The nanobody covered a largely helical surface of the Planctomycetaceae ECF RNA polymerase sigma factor SigW, where aromatic and aliphatic side chains lay beside several acidic ones. All structures and outcomes here were computed, not measured.

Target sequence: MAERETQPDPDDLEAVYAAYARELWALFYSRCSDRELAADAVQEAFWRFHSKRPSDLKDSRAWLIRVGTNWLRDRGRRKRRAAKSVESLSHVPDGRDGPDEGPLSAELRDEVREAIKRLKLEDREVLVLKYALDWSSARIASTLGVAVTAVDMRLSRARRRLAELLESNNPNRSTDRTSE

Starting nanobody: QVQLVESGGGVVQTGDSLMLSCTVSGHTLSELSVGWFRQTPRKQREFVAAITYLSGNTIYGNSVKGRFTVSRDNAKNMVYLRMNSLKPEDTAVYFCAVNKDYLRALFFPSGIDYWGQGTQVTVSS

Backbone model:
Amino acid sequence: MAERETQPDPDDLEAVYAAYARELWALFYSRCSDRELAADAVQEAFWRFHSKRPSDLKDSRAWLIRVGTNWLRDRGRRKRRAAKSVESLSHVPDGRDGPDEGPLSAELRDEVREAIKRLKLEDREVLVLKYALDWSSARIASTLGVAVTAVDMRLSRARRRLAELLESNNPNRSTDRTSE
Amino acid sequence: QVQLVESGGGVVQTGDSLMLSCTVSGHTLSELSVGWFRQTPRKQREFVAAITYLSGNTIYGNSVKGRFTVSRDNAKNMVYLRMNSLKPEDTAVYFCAVNKDYLRALFFPSGIDYWGQGTQVTVSS
Repeated sequence: MAERETQPDPDDLEAVYAAYARELWALFYSRCSDRELAADAVQEAFWRFHSKRPSDLKDSRAWLIRVGTNWLRDRGRRKRRAAKSVESLSHVPDGRDGPDEGPLSAELRDEVREAIKRLKLEDREVLVLKYALDWSSARIASTLGVAVTAVDMRLSRARRRLAELLESNNPNRSTDRTSE
Repeated sequence: QVQLVESGGGVVQTGDSLMLSCTVSGHTLSELSVGWFRQTPRKQREFVAAITYLSGNTIYGNSVKGRFTVSRDNAKNMVYLRMNSLKPEDTAVYFCAVNKDYLRALFFPSGIDYWGQGTQVTVSS
């Protein structure tokens, strides 16, 4: 008996959902930068898993990722302006949502979120998985099918580009570190 | 507390249409995933339809796809189920259902946070 090969039973939808839903959400969110659209992709992927998955499926996680990713891509092409509009207006910050290490104000969080959307897709993916979900570079690499060194390079590049974008949104930042 | 009240059930003939309504109170509908389930005696509640967290995405059970339409009106905090081409097999108690957490599953009963009381739909031959 190989305990490390125990996987949720594909016929136990609740177990499969518990095992993968959060990971799928994070991956989809990293790609579309829209919390609610990512959640819709999770629901759609799991509904299709329940209703029409192949009978001899060997890797439920991979299948779910593929289906949800394809759904997001297809929906994004057809509804890109509406989805962007909803994301821009989807959340009014409430600074009283529980204990929070939140080092960022609501205004700065919005500024960071907008800057993240302007990153290249591959850089945005690694940045979000690293800092929103606290994933290791190894876990990110495994999930994305790339080398760990590529993840680290993308993280370095994403951080640098994000700093540049935040600096250009606040042109006084680099010249006034201490006097203002 | 979230409260759900269904209305619009009744007795109709095969082939008829019917629209169910669900009034949601105690929470803003635009922050909920909402859906409809149905139950016949001695069976578990069966998934019928849902609108996921975003207003544009809908999911339908295989037996109702193409015949039923789920919709919502966020301004009125109401959810609707339009049922066309009704069949005797659609006879059931219909329940409105919501989740506050957008990562809770919509399509099996144990994943649902809040239920309505149900409204009876009976389709005569």

Residues are numbered sequentially along each chain, not by an antibody scheme. Initially, binder CDR2 lay against target E36, L37, D40, Q43, W47, W71 and R75, while CDR3 met target L13, E14, Y17, W25, A39, Q43, F46 and W47.

## Round 1

Y53L+F107H ranked worse than the starting design. In CDR2, L53 lost the tyrosine's contacts with target E36 and D40. In CDR3, H107 kept target F46 and W47 and hydrogen-bonded to the Q43 backbone, but lost L13. A polar ring may have suited this hydrophobic patch poorly.

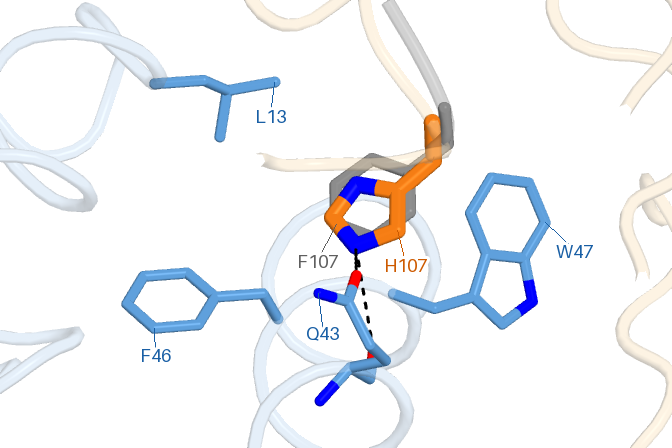
F107H beside target L13, Q43, F46 and W47, with the old side chain gray, the new one orange and target residues blue. Dashes in these pictures mark polar contacts in a single prediction; some don't hold up in repeat predictions, and the text doesn't count them.

## Round 2

F107M+F108V, both in CDR3, lowered predicted affinity. V108 retained target L13 and E14, whereas M107 kept target F46 and W47 but lost L13. The flexible methionine may have filled the space less well than a phenyl ring.

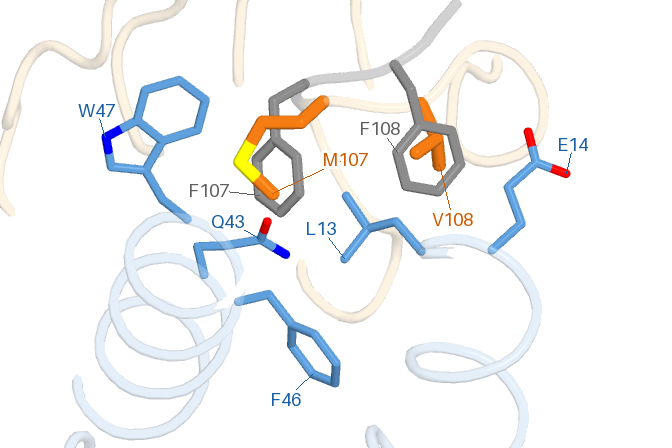
F107M+F108V with target L13, E14, F46 and W47.

## Round 3

N57Y+Y102R ranked better and became the working design. In CDR2, Y57 kept target W71, added packing against D40 and E44, and hydrogen-bonded to E44 instead of R75. In CDR3, R102 left target W25 and formed a salt bridge with E36, despite the nearby positive charge of target R35. Either new link to an acidic residue could have helped.

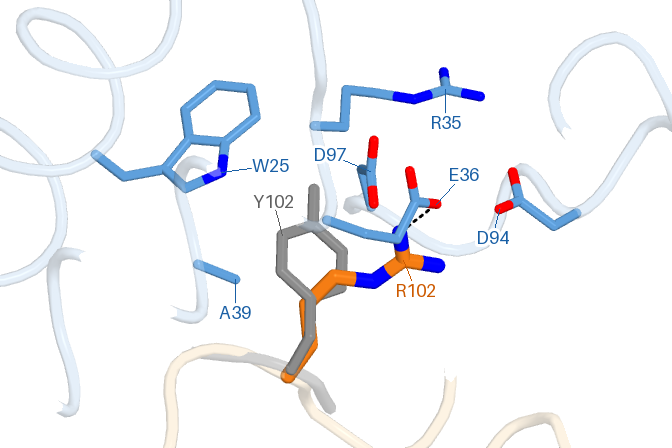
Y102R with target W25, R35, E36 and A39.

## Round 4

With L54R+G111H, predicted affinity was higher, and both substitutions were carried forward. In CDR2, R54 traded leucine's packing against target E36 for glancing contact with P93, D94 and G95. In CDR3, H111 rested against target Y17 where glycine had made no stable contact, perhaps the more useful change.

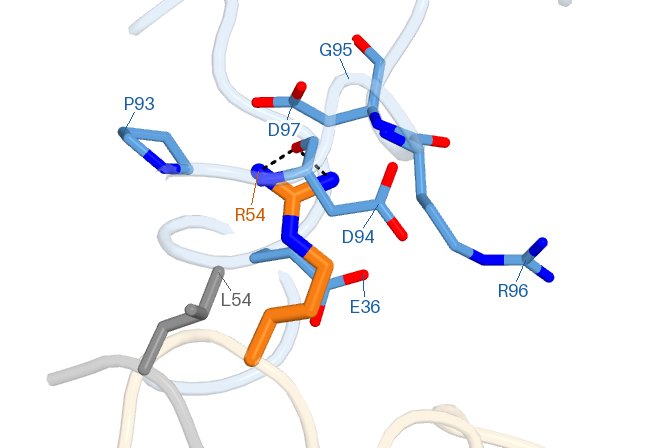
L54R with target E36, P93, D94 and G95.

## Round 5

The CDR2 pair T52A+Y57H left predicted affinity essentially unchanged and was not retained. Binder residue 52 only grazed target D40 in either form. H57 packed less extensively than tyrosine but preserved the hydrogen bond to target E44, suggesting that another polar ring could serve. The backbone of binder Y60 also gained a hydrogen bond to target W47.

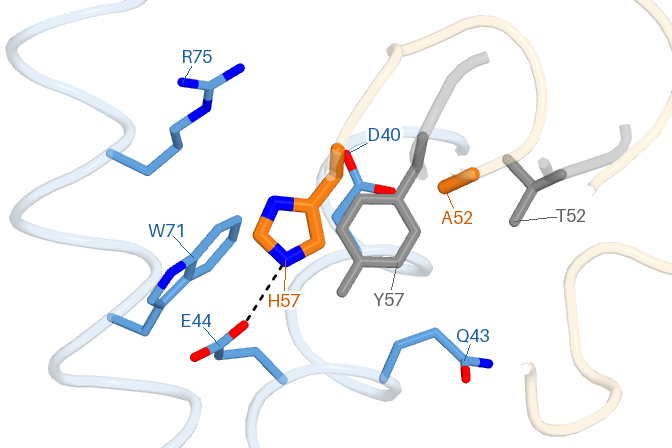
T52A+Y57H with target D40, E44 and W71.

## Round 6

Y57F+R102N ranked worse than the working design. F57 preserved the ring's packing but lacked the hydroxyl that bonded to target E44. N102 gave up the salt bridge to target E36 and made a backbone hydrogen bond to Q43. Either lost polar link might explain the decline.

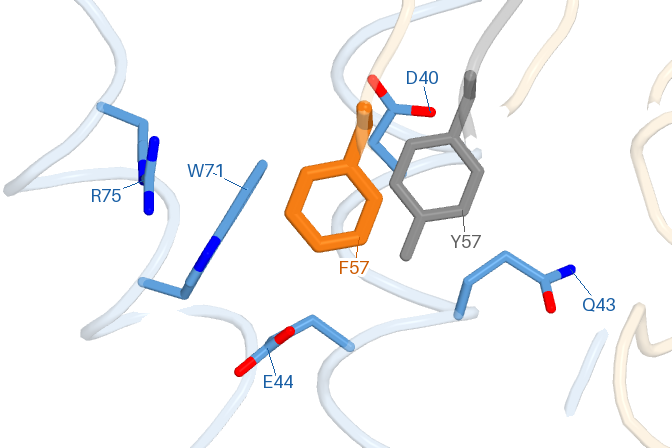
Y57F with target D40, E44 and W71.

## Round 7

Y53G+F107V gave much lower predicted affinity. G53 scarcely reached target E36, against which tyrosine had packed, and V107 kept target W47 but lost F46. Valine was probably too short to span both rings, and new hydrogen bonds elsewhere did not compensate.

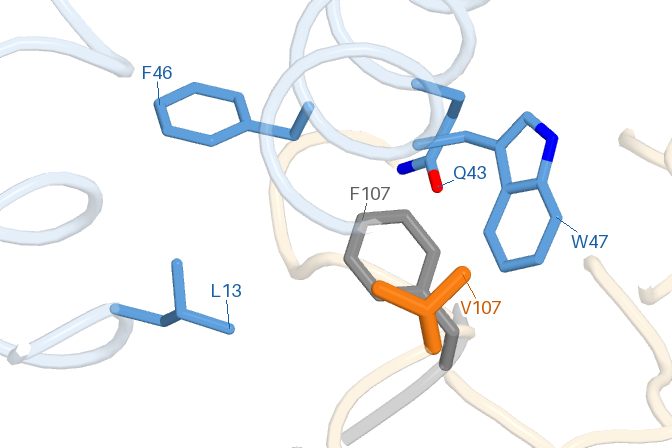
F107V with target L13, F46 and W47.

## Round 8

R54I+Y57I ranked far worse. Binder residue 54 remained marginal, now brushing target E36. I57 retained target W71 but lost D40 and E44, plausibly because a branched hydrocarbon offered neither tyrosine's reach nor its hydrogen-bond donor.

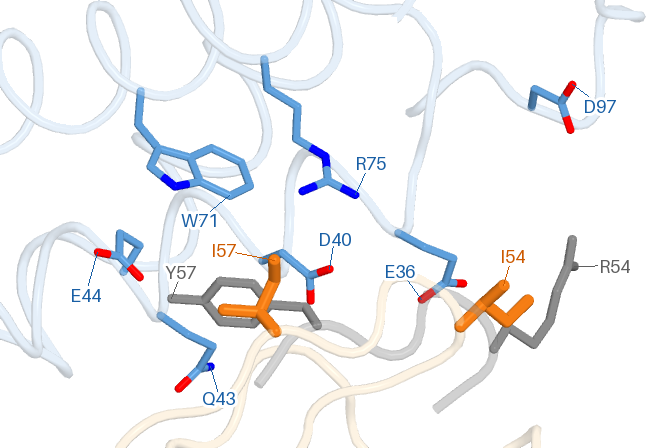
R54I+Y57I with target E36, D40, E44 and W71.

## Round 9

After Y53I+F108P, predicted affinity was much lower. I53 lost target E36, and P108 kept target L13 but lost E14 and Y17. Binder R104 also lost its backbone hydrogen bond to target Q43, suggesting that proline's constrained backbone had distorted CDR3.

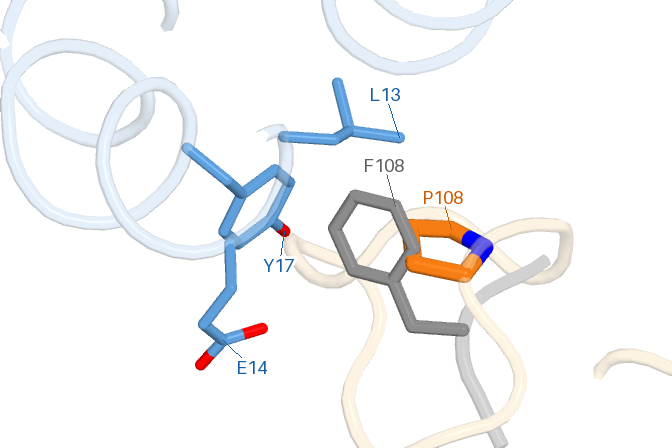
F108P with target L13, E14 and Y17.

## Round 10

R104T+F107N, both in CDR3, ranked far worse. The variant could not be placed reliably, so its contacts were unknown. Previously, the R104 backbone had bonded to target Q43 and F107 had lain against target F46 and W47, packing that a small polar asparagine seemed unlikely to replace.

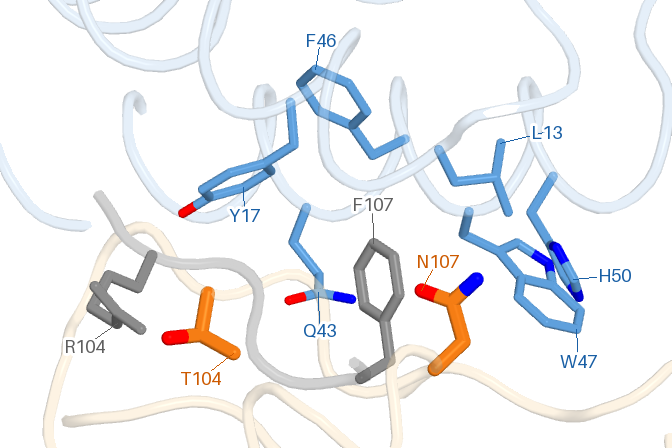
R104T+F107N with target Y17, Q43, F46 and W47.

## Round 11

R104W+S110G sharply lowered predicted affinity and yielded no dependable pose. In CDR3, S110 had hydrogen-bonded to target E14. Glycine removed its hydroxyl and may have loosened the loop, while the bulky tryptophan may have disturbed the backbone bond to target Q43.

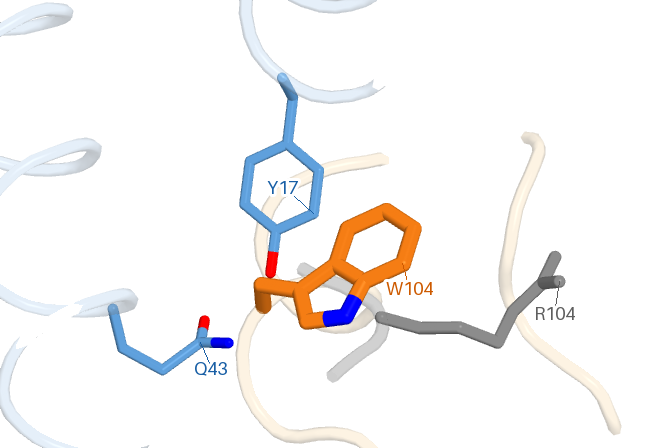
R104W with target Y17 and Q43, the variant superimposed on the earlier design's pose.

## Round 12

Y57S+L103F ranked worse. S57 hydrogen-bonded to target R75 but gave up D40, E44 and W71. In CDR3, F103 kept target W25 and the backbone bond to Y17 but lost A39. Reduced packing at either site could have been responsible.

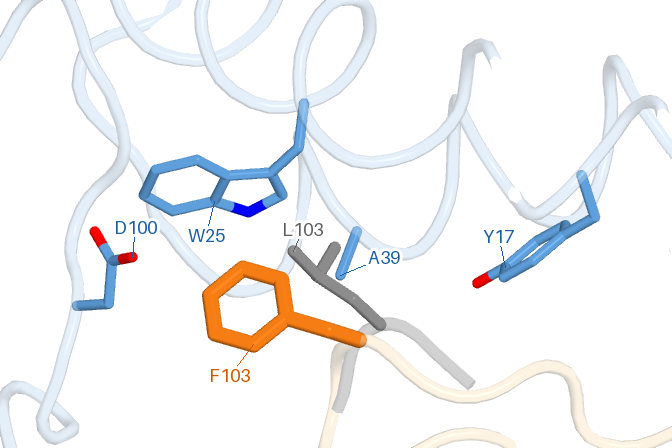
L103F with target Y17, W25 and A39.

## Round 13

For S55K+R104M, predicted affinity was far lower, and the binder's placement was uncertain. Lysine replaced a CDR2 serine that had hydrogen-bonded to target D40. Binder R104 had again been replaced in a strongly disfavored pair, although its backbone bond to target Q43 did not explain a need for arginine.

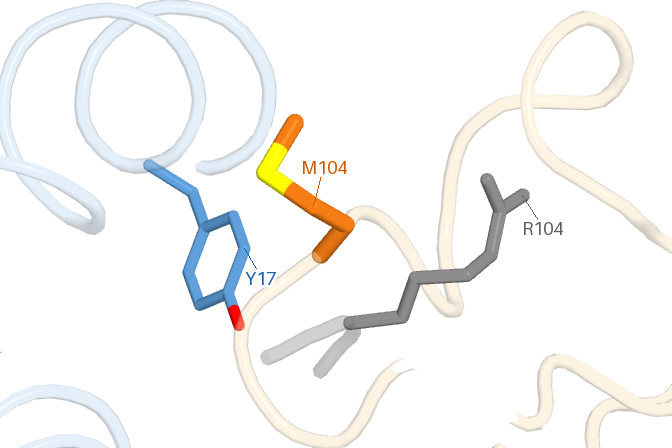
R104M with target Y17.

## Round 14

T52N+Y57L ranked worse. N52 hydrogen-bonded to target D40, which threonine had only skimmed, but the nonpolar L57 lost target E44 while keeping D40 and W71. Backbone bonds from binder A105 to target Y17 and binder L106 to target Q43 also disappeared, and the losses apparently outweighed the gain.

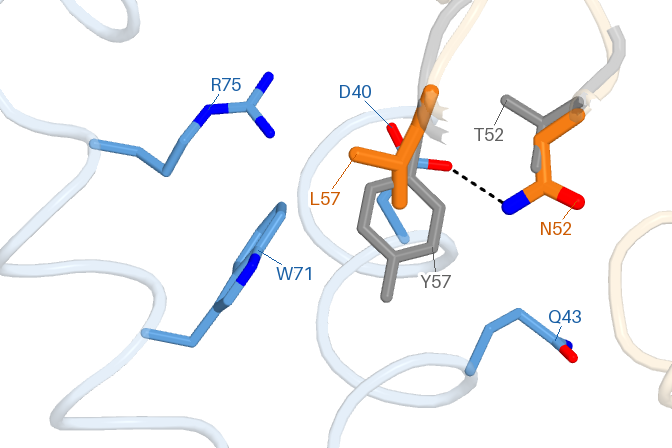
T52N+Y57L with target D40, Q43, W71 and R75, the old binder superimposed on the new pose.

## Round 15

A105L+F108L gave higher predicted affinity and entered the working design. In CDR3, L105 lost alanine's backbone bond to target Y17 but packed against both Y17 and F46. L108 retained only target L13. Binder L103 additionally reached target R22 and V42, and binder F107 regained target L13, so the loop as a whole may have fitted more snugly.

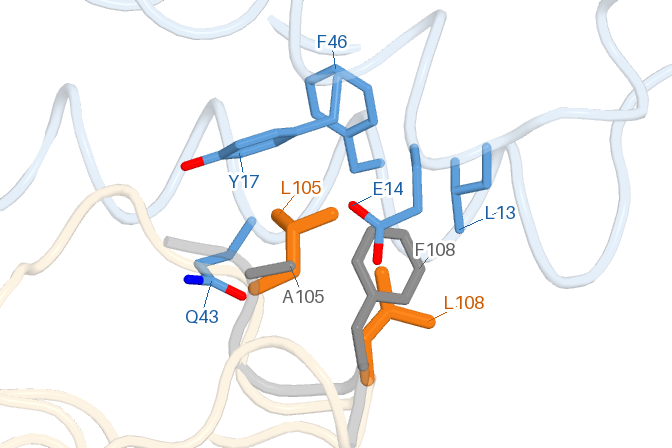
A105L+F108L with target L13, E14, Y17 and F46.

## Round 16

Y53G+R54Y ranked about level with the working design and was not kept. Both old side chains had packed against target E36, and neither replacement made a lasting contact, suggesting that this packing contributed little.

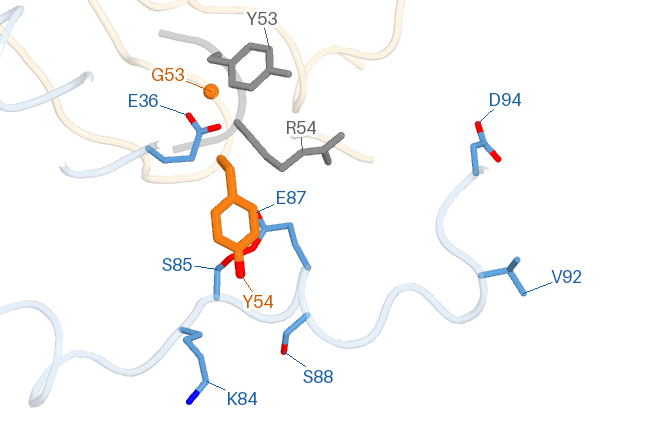
Y53G+R54Y with target E36, V92 and D94.

## The final design

The best design came from round 15. It carried L54R+N57Y+Y102R+A105L+F108L+G111H and ranked far better than the start, with a confidently predicted interface.

Final nanobody: QVQLVESGGGVVQTGDSLMLSCTVSGHTLSELSVGWFRQTPRKQREFVAAITYRSGYTIYGNSVKGRFTVSRDNAKNMVYLRMNSLKPEDTAVYFCAVNKDRLRLLFLPSHIDYWGQGTQVTVSS

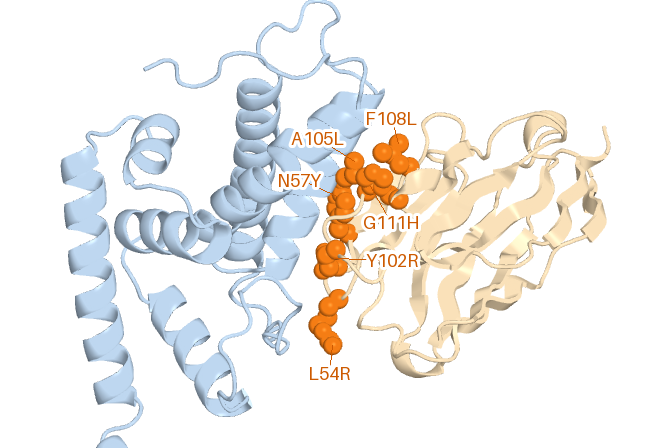
The final complex, with the target pale blue, the binder pale orange and side chains that differ from the start as orange spheres.

Because substitutions came in pairs, preferences at single positions remained inferences. The predictions favored a hydrophobic CDR3: phenylalanine at 107 against target L13, F46, W47 and H50, with leucines at 103 against target W25 and A39, at 105 against target Y17 and F46, and at 108 against target L13. Backbone hydrogen bonds tied this loop to target Y17 and Q43.

Around that core, the predictions favored partners for the target's acidic residues: a hydrogen-bonding ring, tyrosine or histidine, at binder 57 for target E44, serine at 55 for target D40, and S110 and H111 for target E14. Binder R102 accompanied a gain, although its salt bridge was absent from the final model, and positions 52 to 54 appeared more tolerant. The changes to avoid, by these predictions, were smaller, more flexible or polar residues at binder 107, small or purely nonpolar ones at 57, proline at 108 and replacement of R104.